Scientist: The target is a CdiI immunity protein domain-containing protein from Pseudomonas.

Target sequence: MLMHPYLNVSYNPSLGHFLGGFDIYDREESLGVELSEYDPECPSDREFLISRFIVKRFAALSYRHKFVLFLVLEEALDSDSSIFSEILEHDPMSPSSLPPGWDEMENPRAFFEDVYLKLSEAWVDDLYKASREDFSTW

Starting minibinder sequence: SNAVLHAYQRQMAATSGYPGKQRLLREFEREDAAARADGEGRDRENKVRFVVHIFRRRVKIAERNAQ

Co-folded model of the target and the binder:
Amino acid sequence: MLMHPYLNVSYNPSLGHFLGGFDIYDREESLGVELSEYDPECPSDREFLISRFIVKRFAALSYRHKFVLFLVLEEALDSDSSIFSEILEHDPMSPSSLPPGWDEMENPRAFFEDVYLKLSEAWVDDLYKASREDFSTW
Amino acid sequence: SNAVLHAYQRQMAATSGYPGKQRLLREFEREDAAARADGEGRDRENKVRFVVHIFRRRVKIAERNAQ
Repeated sequence: MLMHPYLNVSYNPSLGHFLGGFDIYDREESLGVELSEYDPECPSDREFLISRFIVKRFAALSYRHKFVLFLVLEEALDSDSSIFSEILEHDPMSPSSLPPGWDEMENPRAFFEDVYLKLSEAWVDDLYKASREDFSTW
Repeated sequence: SNAVLHAYQRQMAATSGYPGKQRLLREFEREDAAARADGEGRDRENKVRFVVHIFRRRVKIAERNAQ
């Protein structure tokens, strides 16, 4: 059983886990100001956001954790596009906030497609190593 | 790191646009099929099969971007 890296529970990440580095709740004047300089619909800004706040954030994960996280993304990309706009919507019951305007992104699927492209490249060795193993034995 | 996987990635990254990426994927699919028939390239076969898996989505994304 693959365990969460920091908690004594099973590792079951969700699509929203990719957005954790963009959570500006209680950090509006620091992270929120930093993120306000970038447009997630602009391809070059998107590339920076993904590299800095997704690739770098998860760099210390084991190859098995990266693989599980990548599978969550693959499954989401095989689903209806509505899940991507829904995950960007503000949940008033949650102590979390995405930067202003992210819930109005015209093509949220394209953001996650760019995450896929970047991770499939950046994690290729880790993903290949995991793909050679029997997932049921973890 | 695996030089073969990185070489496949460099080829895909260097290939512009949906039609070019689609042609390259077809070449990798033919290579995968040939490796299975040969049986001697188990390590290479596993790697080309893996990249075919991830490149199918890259080509699908390129197709969407071409619209």

All structures and binding effects here are computed predictions, not experimental measurements.

What happens with binder Lys47 to Ile, in helix 3?

Colleague: Computed binding goes up sharply, making this the baseline. Both side chains lie against target Tyr128, and isoleucine probably suits that aromatic ring better than charged lysine does. The gain comes despite binder Gln9 and Arg58 losing hydrogen bonds to the backbone of target Ser120 and Leu117, respectively.

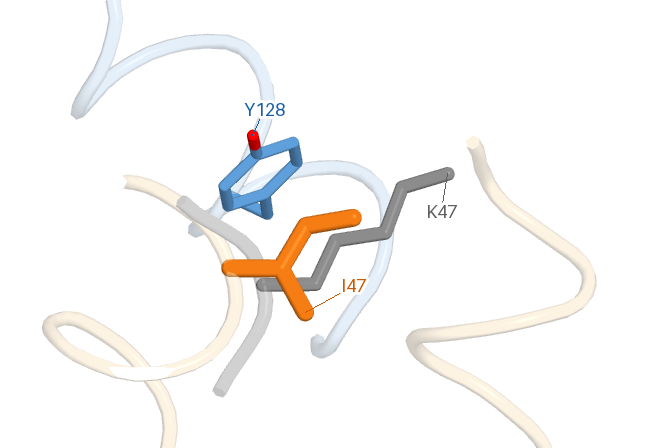
Binder Lys47 to Ile beside target Tyr128, with the old side chain gray, the new one orange and the target blue. Only one of the repeated predictions is pictured each time, with dashes for its possible hydrogen bonds; some don't hold up in repeat predictions, and the text doesn't count them.

Scientist: And Phe50 to Tyr with His53 to Asn, in the same helix?

Colleague: The pair is predicted to be severely damaging. In the baseline, Phe50 nestles against target Leu127, Tyr128 and Ser131, while His53 hydrogen-bonds to target Glu74. The variant cannot be placed reliably, and neither substitution can be blamed alone.

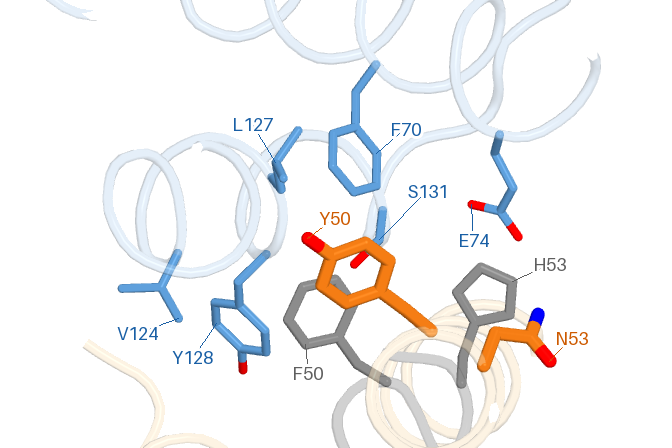
Phe50 to Tyr and His53 to Asn, with target Glu74, Leu127 and Tyr128.

Scientist: What about Gln9 to His, in binder helix 1?

Colleague: Predicted binding is weaker. Histidine still touches target Val124 but lacks glutamine's hydrogen bond to the target's Glu121 backbone, which may explain the drop.

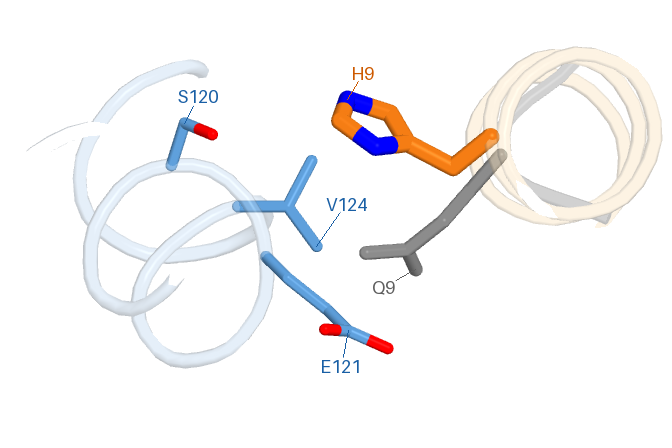
Gln9 to His, with target Ser120, Glu121 and Val124.

Scientist: How does Arg58 to His fare, in helix 3?

Colleague: It is predicted to be beneficial and joins the baseline. Histidine keeps the contact with target Leu117 and a hydrogen bond to Ser120, though not the one to its backbone. It also meets target Tyr116, suggesting that a compact ring fits this surface well.

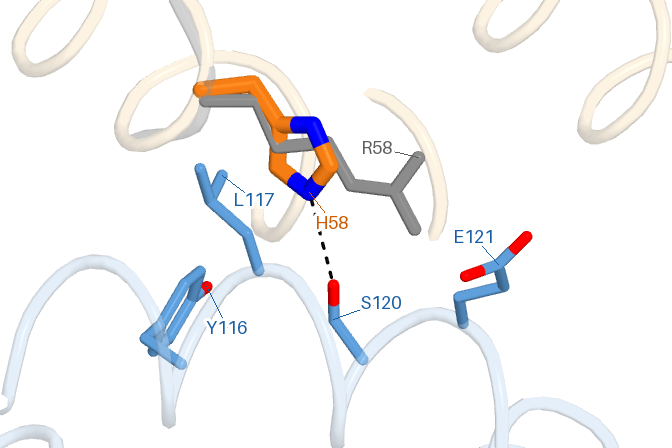
Arg58 to His, with target Tyr116, Leu117 and Ser120.

Scientist: Suppose the next step is binder Ile47 to Arg?

Colleague: Computed binding goes down, so isoleucine stays. Arginine still reaches target Tyr128, while contacts shift elsewhere, with binder His58 leaving target Tyr116. Both lysine and arginine trail isoleucine, suggesting a preference for a nonpolar side chain.

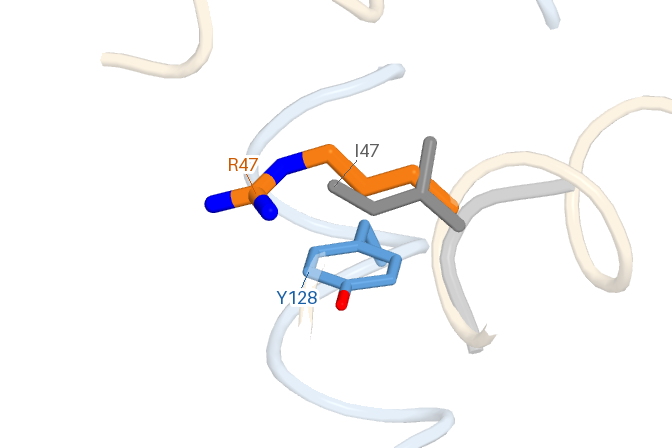
Ile47 to Arg beside target Tyr128.

Scientist: And binder Gln9 to Tyr?

Colleague: That is predicted to be neutral, and glutamine stays. Tyrosine lies along target Ser120, Glu121 and Val124, and the backbone hydrogen bond moves from Glu121 to Ser120. Keeping such a bond may be what separates it from histidine.

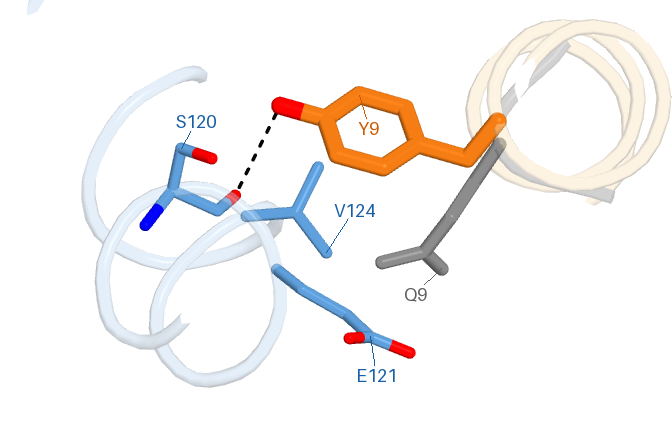
Gln9 to Tyr, with target Ser120, Glu121 and Val124.

Scientist: What does Ile54 to Trp do, in helix 3?

Colleague: Predicted binding is far weaker. Isoleucine rests against target Phe70, and the much larger tryptophan may not fit there, though there is no dependable structure to confirm that.

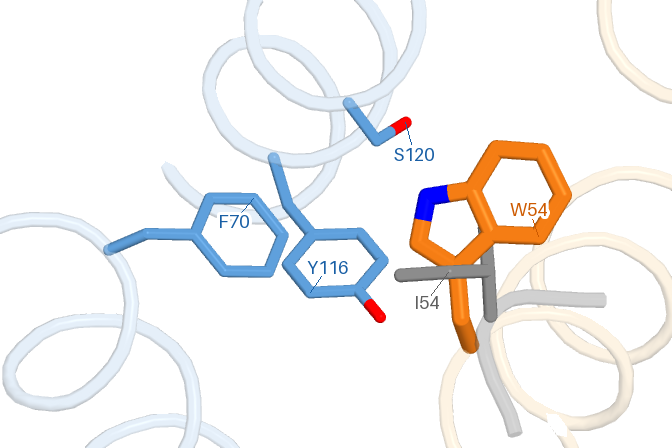
Ile54 to Trp, with target Phe70, Tyr116 and Ser120.

Scientist: How about Leu5 to Arg in binder helix 1, together with Phe50 to Leu?

Colleague: Computed binding falls steeply. Leu5 normally covers target Val124 and Tyr128, and Phe50 also meets Tyr128. Adding charge and removing a ring could both disturb this hydrophobic patch, but the new arrangement is uncertain and the effects cannot be separated.

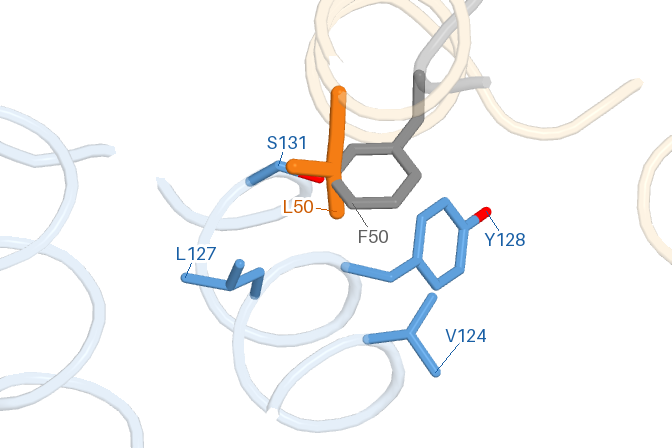
Phe50 to Leu, overlaid on the earlier pose, with target Leu127, Tyr128 and Ser131.

Scientist: And Phe50 to Asp with Arg57 to Trp, both in helix 3?

Colleague: This step is predicted to be highly deleterious. Baseline Arg57 touches target Leu77 and Tyr116 and forms a salt bridge with Asp78, which tryptophan cannot do. Aspartate would bring charge to Phe50's largely nonpolar site. Either could matter, and the variant has no trustworthy placement.

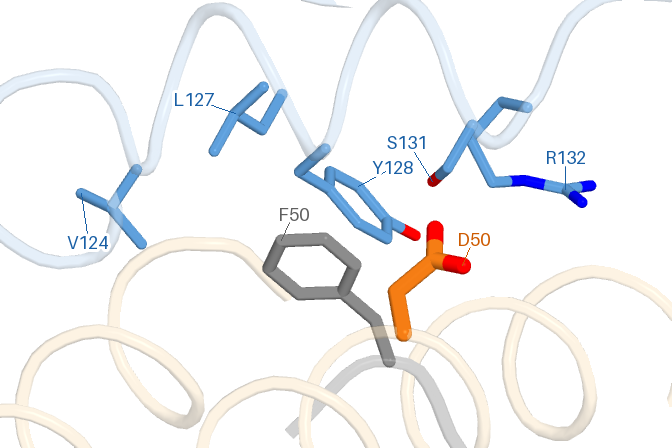
Phe50 to Asp, overlaid on the earlier pose, with target Leu127, Tyr128 and Ser131.

Scientist: What about Asn46 to Arg, early in helix 3?

Colleague: It is predicted to be tolerated, but is not carried forward. Asparagine touches target Tyr128 and Arg132. Arginine keeps the former but brings a like charge near the latter, while binder Asp43 gains a salt bridge to that same Arg132. These effects may cancel.

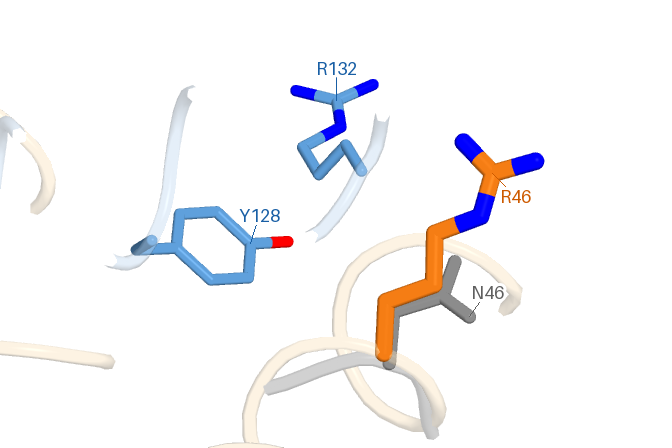
Asn46 to Arg, with target Tyr128 and Arg132.

Scientist: And binder Phe50 to Ile with His58 to Met?

Colleague: Predicted binding is much weaker. The pair removes both the ring against target Leu127 and Tyr128 and the histidine that hydrogen-bonds to target Ser120. Without a reliable model of the complex, the cause remains unresolved.

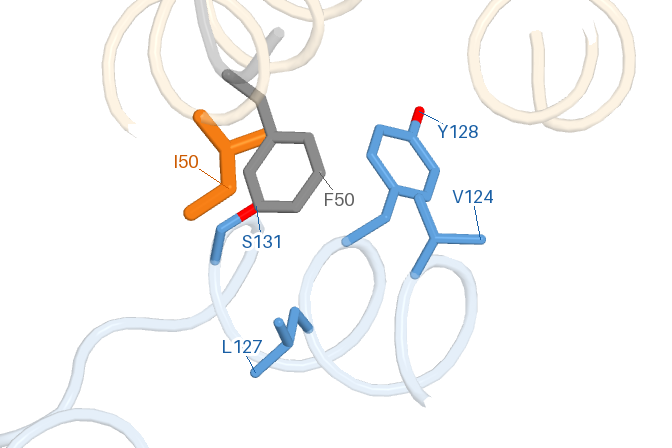
Phe50 to Ile, with target Leu127, Tyr128 and Ser131.

Scientist: What if His6 to Phe, in binder helix 1, accompanies Asn46 to Arg?

Colleague: Computed binding drops a long way. Phenylalanine touches target Val124, Asp125 and Tyr128 but cannot make histidine's hydrogen bond to Asp125. Binder Arg46 now meets target Glu133 and the Arg132 backbone, and binder Leu5 leaves Val124. Since Asn46 to Arg alone is neutral, the likely cause is Phe6 or the combination.

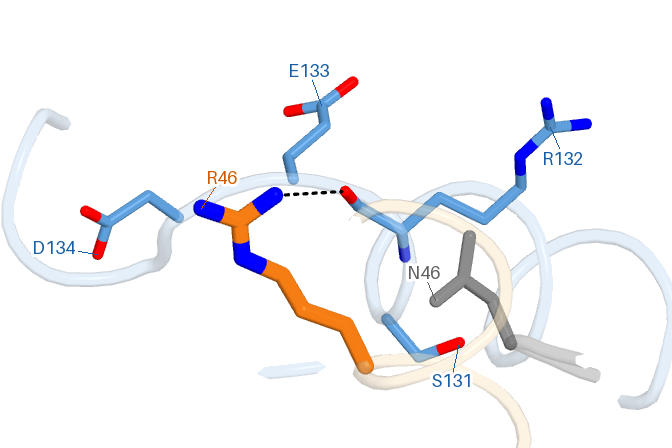
Asn46 to Arg, with the old binder overlaid on the new pose, near target Arg132 and Glu133.

Scientist: How does Arg64 to Asn do, near the end of helix 3?

Colleague: Computed binding is essentially unchanged, so arginine stays. It forms a salt bridge with target Glu113 but sits close to positively charged target Arg109. Asparagine hydrogen-bonds to Glu113 instead, perhaps giving up attraction and repulsion in similar measure.

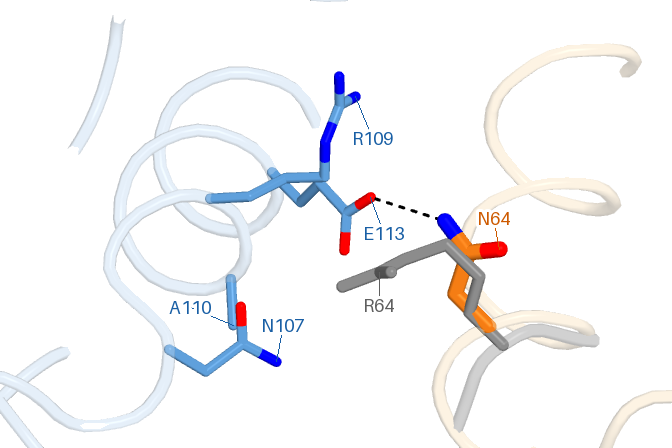
Arg64 to Asn, with target Arg109 and Glu113.

Scientist: And Asp38 to Ser in binder helix 2, with Gly41 to Asp in the following loop?

Colleague: Together they are predicted to be advantageous, and both enter the baseline. Neither position has a lasting contact with the target before or after, so contacts do not explain the gain, and neither substitution earns individual credit.

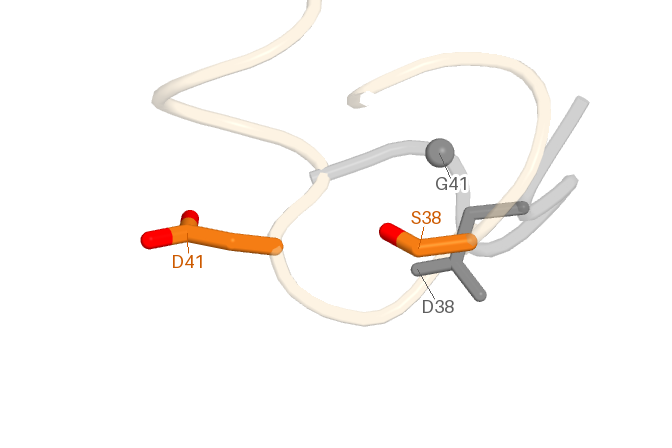
Asp38 to Ser and Gly41 to Asp, with no target residue near enough to draw.

Scientist: What about binder Arg64 to Ile?

Colleague: It is predicted to be neutral and is not kept. Isoleucine only grazes target Glu113, losing both the salt bridge and the closeness to target Arg109. Again, arginine's net contribution seems small.

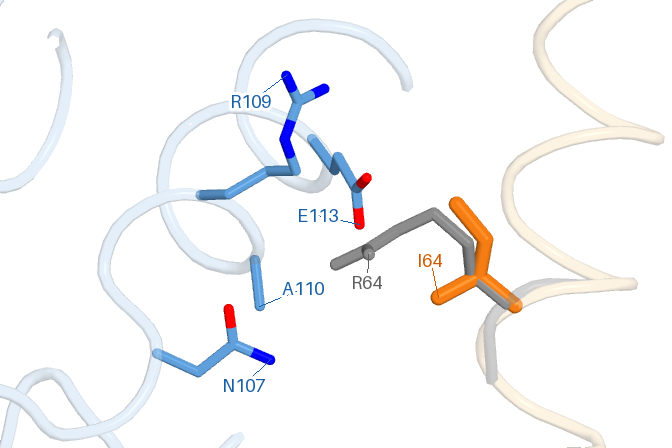
Arg64 to Ile, with target Arg109 and Glu113.

Scientist: And binder Leu5 to Tyr?

Colleague: Computed binding goes down. Tyrosine keeps target Val124 but trades Tyr128 for Glu121. Binder His6 loses its hold on target Asp125, and binder Gln9 its hydrogen bond to the Glu121 backbone, so the larger ring may displace helix 1.

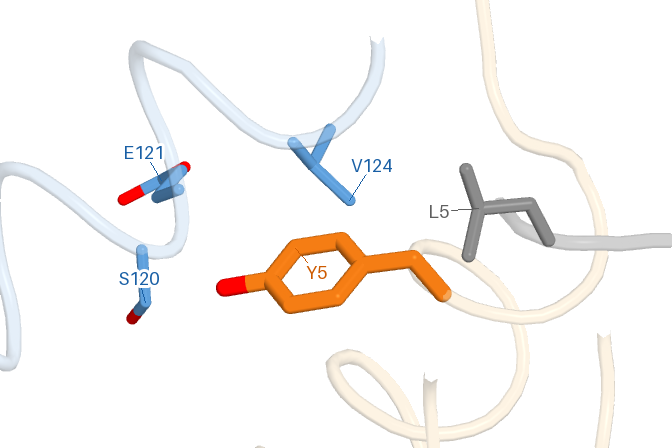
Leu5 to Tyr, with the old binder overlaid on the new pose, near target Glu121 and Val124.

Scientist: What happens with binder Arg57 to Thr?

Colleague: Predicted binding holds about level, and the baseline stands. Threonine retains target Tyr116 but loses Leu77 and the Asp78 salt bridge, while binder His53 settles against target Glu74. That salt bridge appears dispensable.

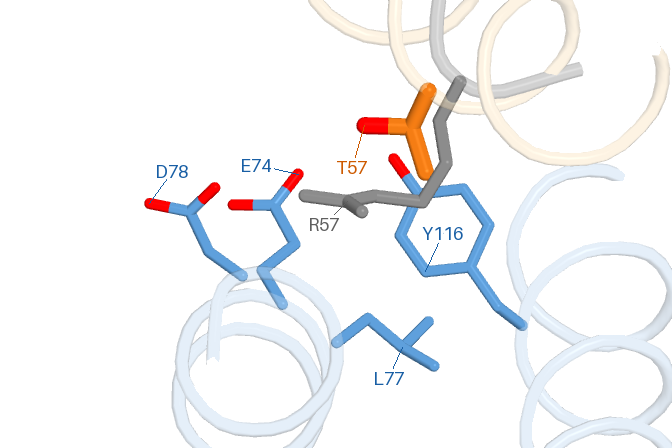
Arg57 to Thr, with target Glu74, Leu77, Asp78 and Tyr116.

Scientist: And binder Ile54 to Phe?

Colleague: That substitution is predicted to be deleterious. In this baseline, isoleucine touches target Phe70 and Ser120, whereas phenylalanine keeps only Phe70. Together with the tryptophan result, this suggests limited room for a large ring.

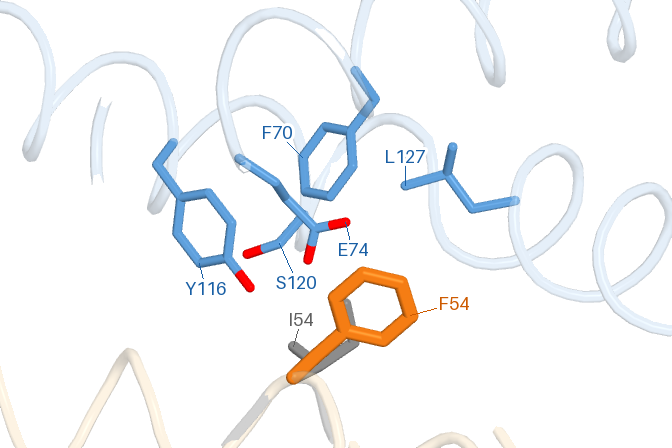
Ile54 to Phe, with target Phe70, Tyr116 and Ser120.

Scientist: Which design ranks highest overall?

Colleague: The one carrying Lys47 to Ile, Arg58 to His, Asp38 to Ser and Gly41 to Asp. Its predicted binding is far stronger than the starting design's, and its interface is modelled with confidence.

Final sequence: SNAVLHAYQRQMAATSGYPGKQRLLREFEREDAAARASGEDRDRENIVRFVVHIFRRHVKIAERNAQ

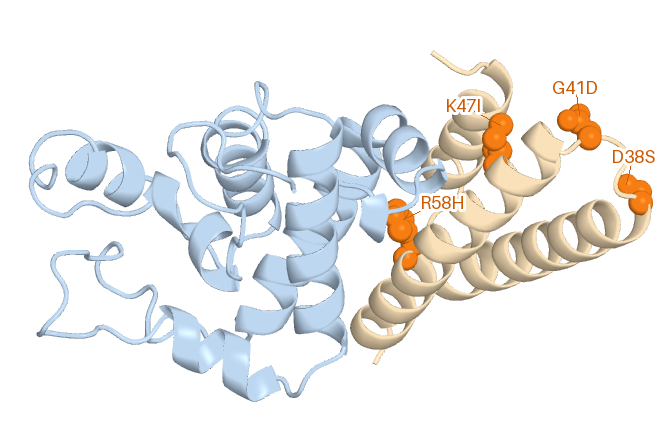
The final complex, with the target pale blue, the binder pale orange and side chains differing from the start as orange spheres.

Scientist: So what does this target want from a binder?

Colleague: The predictions favor nonpolar cover for target Val124, Leu127 and Tyr128, supplied by binder Leu5, Ile47 and Phe50. Every variant replacing Phe50 fares far worse, though each carries a second substitution. They also favor binder Ile54 against target Phe70, and binder His58 beside target Tyr116, Leu117 and Ser120.

In helix 1, they appear to favor hydrogen bonding from binder position 6 to target Asp125, and from position 9 to the target backbone. Binder positions 46, 57 and 64 tolerate the single substitutions tried, and Ser38 with Asp41 helps without steady target contact. The things to avoid, by these predictions, are positive charge at binder position 47, large aromatic rings at 54, tyrosine at 5 and histidine at 9.